Biochemist: What is the target?

Structural biologist: A SmpA/OmlA domain-containing lipoprotein from Betaproteobacteria. The site spans several strands and nearby loops.

Biochemist: The target sequence is: MDASSTRPRAGWAYALLAATVLAGCAGPVTPGMPMAQALAERGAPAVRVNLPAGGERAIYSNTFGQFNRVIESDAAGKVVRSYNSLTDDAFAQIRIGQWTQQDVRDAFGRPAETTVVGFAEKRARVWSYRYRQDGVWNSLMHIHFGEDGRVTEFYPGPDQLFEPKESNK

The starting minibinder is: QSPKELEKLYEKAIKRINDLFKIMKRLGGVDESIVKKYKKYLKEAKELKEKGGSLKEQRKTQIGFYDVFVAYLAQ

Predicted starting complex, target first:
Amino acid sequence: MDASSTRPRAGWAYALLAATVLAGCAGPVTPGMPMAQALAERGAPAVRVNLPAGGERAIYSNTFGQFNRVIESDAAGKVVRSYNSLTDDAFAQIRIGQWTQQDVRDAFGRPAETTVVGFAEKRARVWSYRYRQDGVWNSLMHIHFGEDGRVTEFYPGPDQLFEPKESNK
Amino acid sequence: QSPKELEKLYEKAIKRINDLFKIMKRLGGVDESIVKKYKKYLKEAKELKEKGGSLKEQRKTQIGFYDVFVAYLAQ
């Protein structure tokens, strides 16, 4: 009679429940906490980059969300700040002619929408970031890139996804 | 939607129209047709501010000028 191997341990059942709770209820991100803990609670970020000072940046976002969560660590792997980068002030840091598509992705994460506008030499690739402009407007920040992959222009426009459907166009 | 908050929204709506017009001027300039449309929508936004128009009316005006802007980009 060997009954020791047939019963799941209480710890395993508790670990499954705890994992489910943690996945649905990631805790706050606070300065000084381990970066590894913040990432484990949230899963794989959309963007993860090394910072020049030796830390890293992770960006969590949702295609339909107007906010992201940027988490930055120092070289010791400790969180130093956490913020939403989808803001007018953050977009104003874009430098036309200097920022590349990679710089934009590293700052704001995966765009909510991508498209191409214009014809011939006026063609531009456009990345659009969903955000709450001025605290009141459901908006997309449209960022245009030239053939060299550098920002040529950026500006907000209305976000039709978040508008009541009063009529067809 | 306090009266003060509504006033700020009217002002921001007018600013957005002006900002988009400035972008068109920077990108390649504007012709008389675009200037006429800009003046039309700017007037609408200002009239909505004066009469205290609804946020729905203000967004409709914003979408109208944004459609002009998108068409400008496509040419």

Structural biologist: Its first and third helices face the site. Residues we number above 75 are the target's, the rest the binder's. Every structure and binding outcome here is computed, not measured.

Biochemist: Take I23T+I34V. I23 rests against E153 and Y155, while I34 has no lasting target contact. Is this a stronger or weaker binder than the start?

Structural biologist: Much stronger, by prediction, so it becomes the current lead. T23 touches only E153, and V34 stays off the target. The binder shifts, bringing L55 against W137 and letting R59 hydrogen-bond to S139. That reseating may explain the gain, but neither mutation can be credited separately.

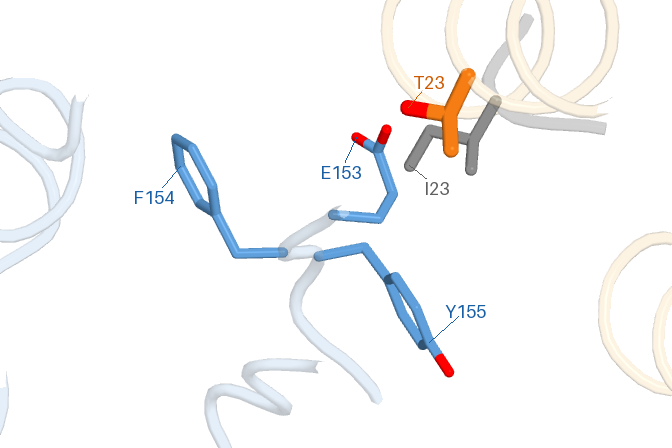
I23T near target E153, F154 and Y155, with the old side chain gray, the new one orange and target residues blue. Only one of the repeated predictions is pictured each time, with dashes for its possible hydrogen bonds; the text follows the consensus of the predictions, so the two can differ.

Biochemist: In the current lead, K12 touches D134 and L20 grazes Y155. Would K12H+L20F hold on more firmly?

Structural biologist: No, far less firmly in the model. The binder sits differently, with H12 against W137 and F20 against Y155 and G157. Losing a positive charge beside acidic D134 could hurt, as could the bulk at 20.

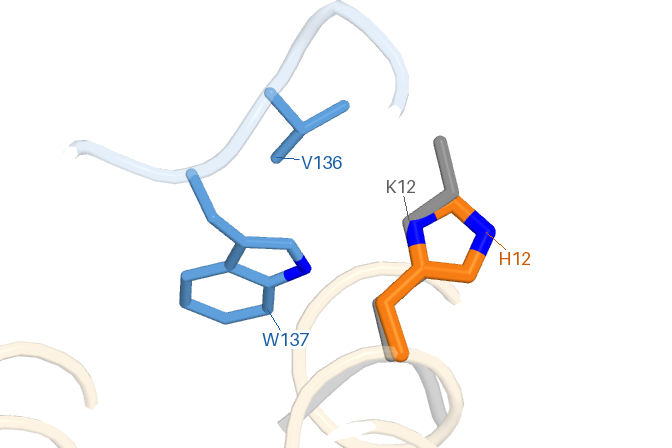
K12H near target V136 and W137.

Biochemist: L55 lies against W137, and F69 against Y155. Does L55Y+F69Y mature affinity?

Structural biologist: No, predicted affinity stays about flat, so the lead stands. In a different pose, Y55 leaves the target, while Y69 hydrogen-bonds to H142 and touches P158. The gains and losses may cancel.

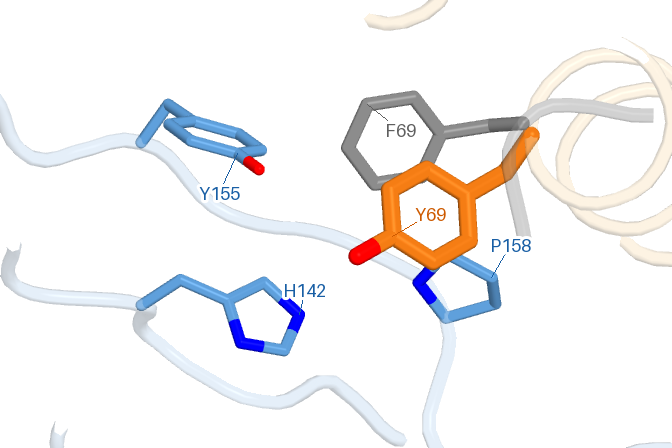
F69Y near target H142, Y155 and P158.

Biochemist: Q62 brushes W137, and Y66 covers Y155, G157 and P158. Is Q62L+Y66I stronger or weaker?

Structural biologist: Far weaker, as predicted, with no reliable placement from which to read contacts. Branched isoleucine may be a poor substitute for a flat ring on that surface, though Q62L could contribute.

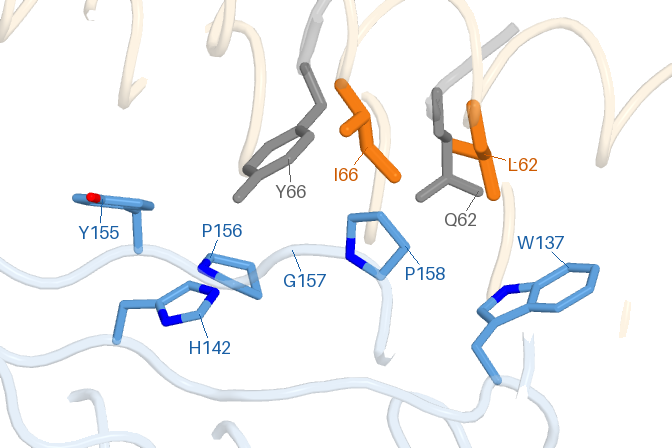
Q62L+Y66I overlaid on the lead's pose, near target W137, Y155, G157 and P158.

Biochemist: R59 forms a salt bridge with E163, lies against W137, and hydrogen-bonds to Q133, S139 and the N138 backbone. I63 touches P158. Would R59D+I63F grip more firmly?

Structural biologist: No, the modelled grip is much looser. The pose changes, and neither new residue keeps a steady contact. Aspartate is short and would repel E163, a likely cause, although I63F comes with it.

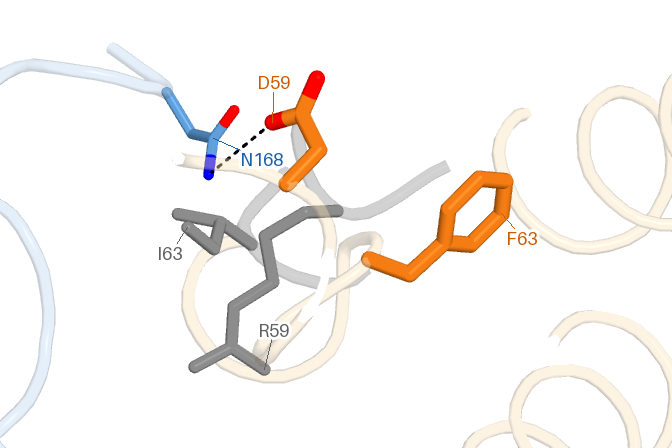
R59D+I63F with target N168.

Biochemist: R16 forms salt bridges with D88 and D134. Does R16Q+R59E, which also alters the E163 partner, mature affinity?

Structural biologist: No, it sharply erodes predicted affinity, and no trustworthy pose emerges. Neutralizing one arginine and reversing the other's charge probably spoils the match to these acidic residues.

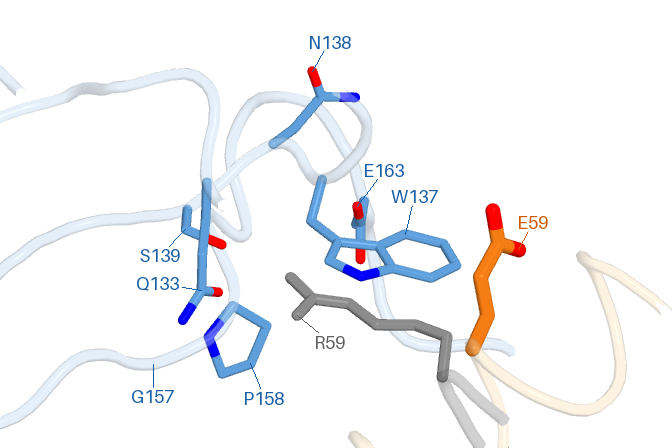
R59E overlaid on the lead's pose, near target W137, S139 and E163.

Biochemist: L9 sits against D134 and V136, and R26 pairs with E153. Stronger or weaker with L9F+R26Y?

Structural biologist: The prediction is much weaker, and the binder's position is uncertain. Tyrosine cannot supply the salt bridge, and phenylalanine may crowd V136; either could be responsible.

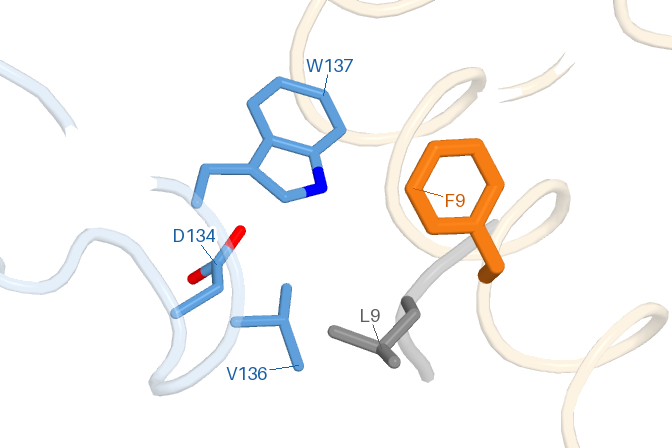
L9F near target D134, V136 and W137.

Biochemist: Y66V+F69L replaces the ring spanning Y155, G157 and P158, and the neighboring ring on Y155. A firmer hold?

Structural biologist: No, it is expected to hold less firmly. L69 still reaches Y155 and R16 picks up Q133, but V66 only skims P156 and G157. The smaller side chains probably cover this patch less well.

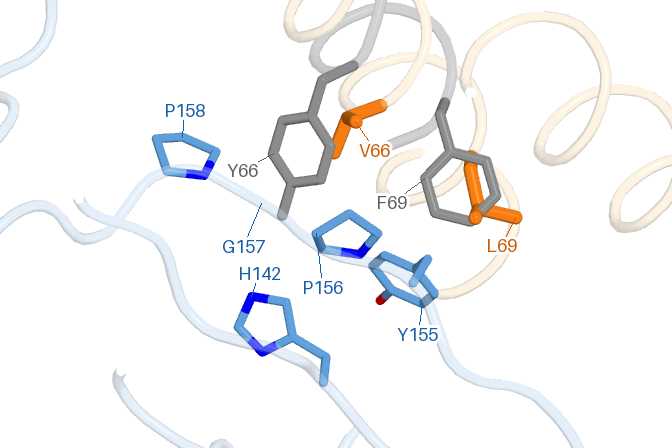
Y66V+F69L near target Y155, P156, G157 and P158.

Biochemist: Q58 just reaches W137, and Y66 has its usual Y155, G157 and P158 contacts. Is Q58M+Y66F affinity-maturing?

Structural biologist: Yes, predicted affinity improves, and this candidate becomes the current lead. M58 settles against W137, while F66 keeps the tyrosine's partners. Methionine plausibly suits the indole surface, and the hydroxyl at 66 seems dispensable, but their contributions are not separated.

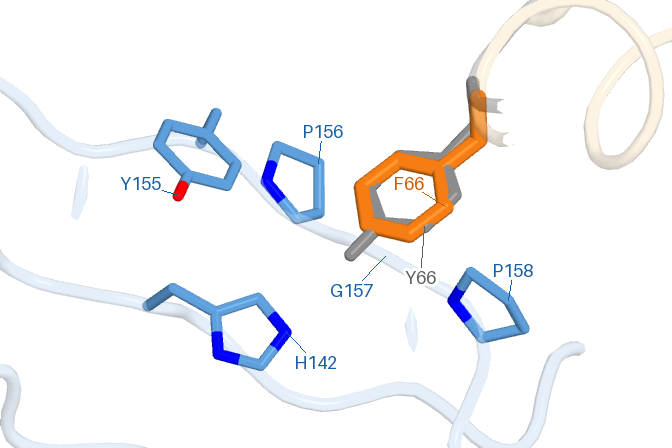
Y66F near target Y155, G157 and P158.

Biochemist: In this lead, R16 still pairs with D88 and D134, and R59 engages W137, N138, S139 and E163. Is R16T+R59M stronger or weaker?

Structural biologist: Far weaker in the prediction. T16 hydrogen-bonds to Q133, and M59 touches W137 and E163, but both positions lose their salt bridges. Packing apparently cannot replace the charged and polar interactions.

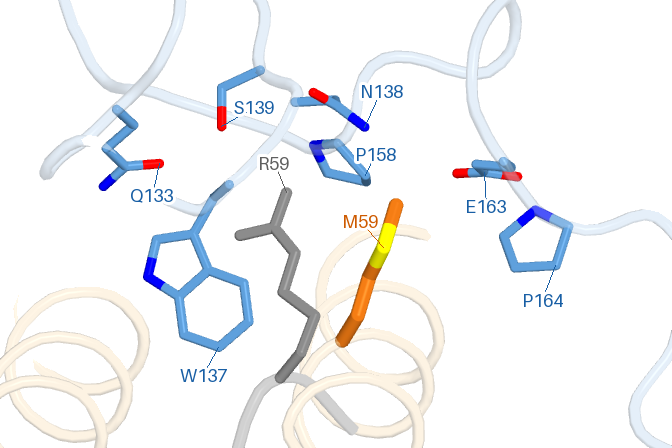
R59M near target W137, S139 and E163.

Biochemist: Would R59I alone, at the center of that same network, bind more firmly?

Structural biologist: No, much less firmly, as modelled. I59 makes no stable contact, and the binder shifts. A13 and R16 reach W137, and R16 hydrogen-bonds to Q133, but R16 loses both salt bridges and T23 leaves E153. This single mutation suggests that R59 also holds the first helix in register.

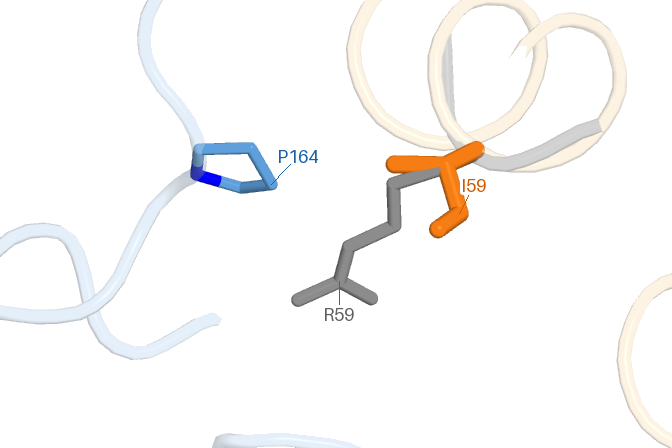
R59I with target P164.

Biochemist: Y10 has no persistent contact with the target. Does Y10F mature affinity?

Structural biologist: Yes, computed affinity rises, making this the current lead. F10 also stays off the target. Elsewhere, L9 gains packing with D134, R16 with Q133 and R59 with P158, while K12 loses packing with D134 and T23 with E153. The effect looks indirect, and the contacts leave its cause unclear.

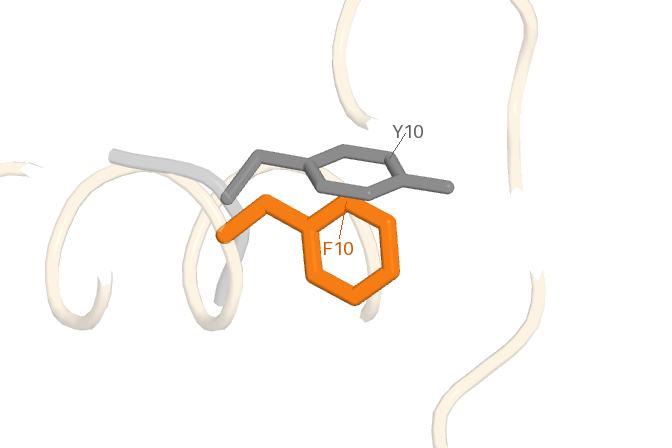
Y10F, with no target residue close enough to draw.

Biochemist: L55 still leans on W137. Is L55F stronger or weaker?

Structural biologist: Weaker, by prediction. F55 touches both V136 and W137, but K12 trades its D134 salt bridge for simple packing, L9 leaves D134, and R16 leaves Q133. The ring may disturb the neighboring helix, though these contacts do not settle the reason.

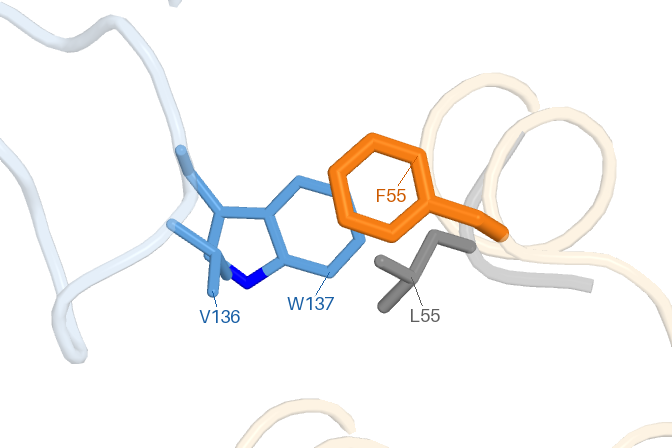
L55F near target V136 and W137.

Biochemist: F66 lies across Y155, G157 and P158. Would F66L hold more firmly?

Structural biologist: No, less firmly in the model. L66 retains only Y155. L73 gains Y155 and R59 bonds to Q133, but L20, L27 and M58 lose their contacts with Y155, E153 and W137, respectively. As the isoleucine and valine candidates suggest, this patch seems to need a broad ring.

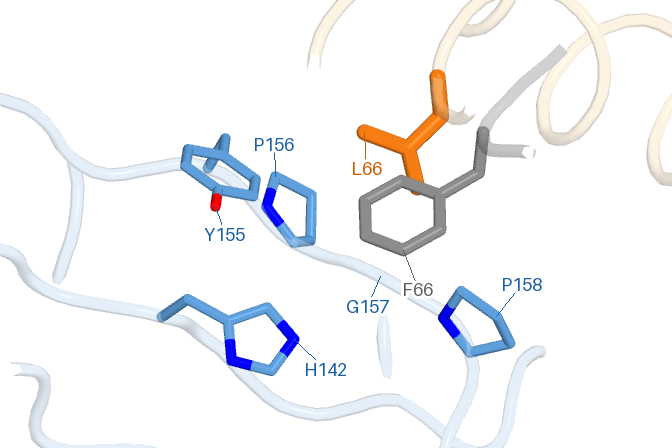
F66L near target Y155, G157 and P158.

Biochemist: L20 touches Y155, and L55 touches W137. Does L20Y+L55M mature affinity?

Structural biologist: No, predicted affinity is essentially level, so the lead stays. Y20 keeps Y155 and hydrogen-bonds to the P156 backbone, M55 reaches V136 and W137, and L73 gains Y155. However, K12's salt bridge becomes simple packing, R16 leaves Q133, and M58 leaves W137. These changes may offset each other.

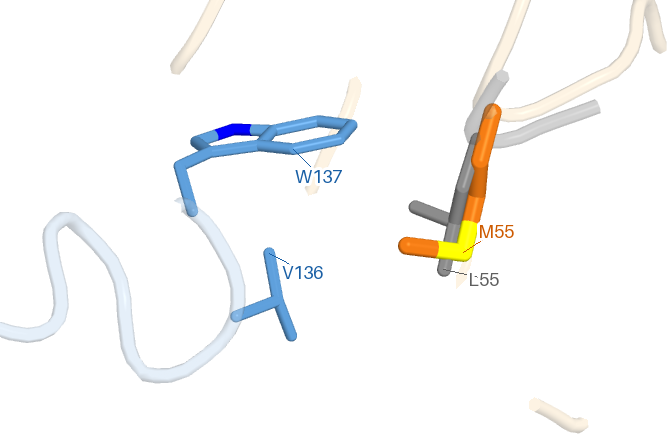
L55M near target V136 and W137.

Biochemist: Which design comes out best overall?

Structural biologist: The one carrying Y10F+I23T+I34V+Q58M+Y66F, predicted to bind far better than the start, with a confidently modelled interface. Its sequence is: QSPKELEKLFEKAIKRINDLFKTMKRLGGVDESVVKKYKKYLKEAKELKEKGGSLKEMRKTQIGFFDVFVAYLAQ

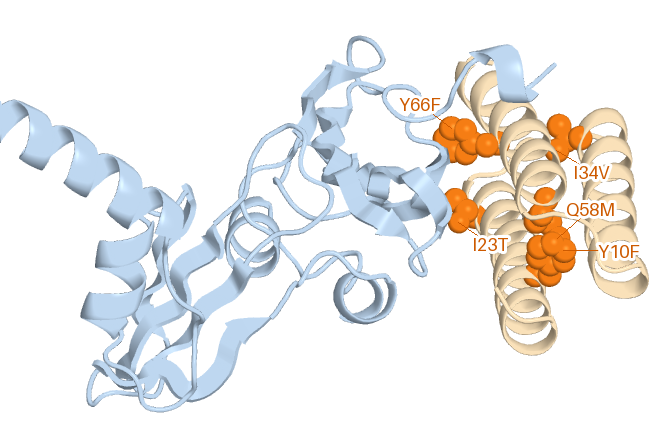
The final complex, with the target pale blue, the binder pale orange and side chains differing from the start as orange spheres.

Biochemist: What does this target want from a binder?

Structural biologist: The predictions favor positive charges facing its acidic residues. The clearest case is R59, which pairs with E163 and hydrogen-bonds to N138 and S139. R16 serves D88 and D134, K12 serves D134, and R26 serves E153, though those three are changed only alongside other mutations.

Between the charges, they favor nonpolar packing: L55 and M58 on W137, L9 on V136, I63 on P158, and L20 and F69 on Y155. Position 66 does best with an aromatic ring across Y155, G157 and P158.

They disfavor acidic or nonpolar replacements at 59, aliphatic side chains at 66 and phenylalanine at 55. An added contact helps little if it comes with losses elsewhere in the interface.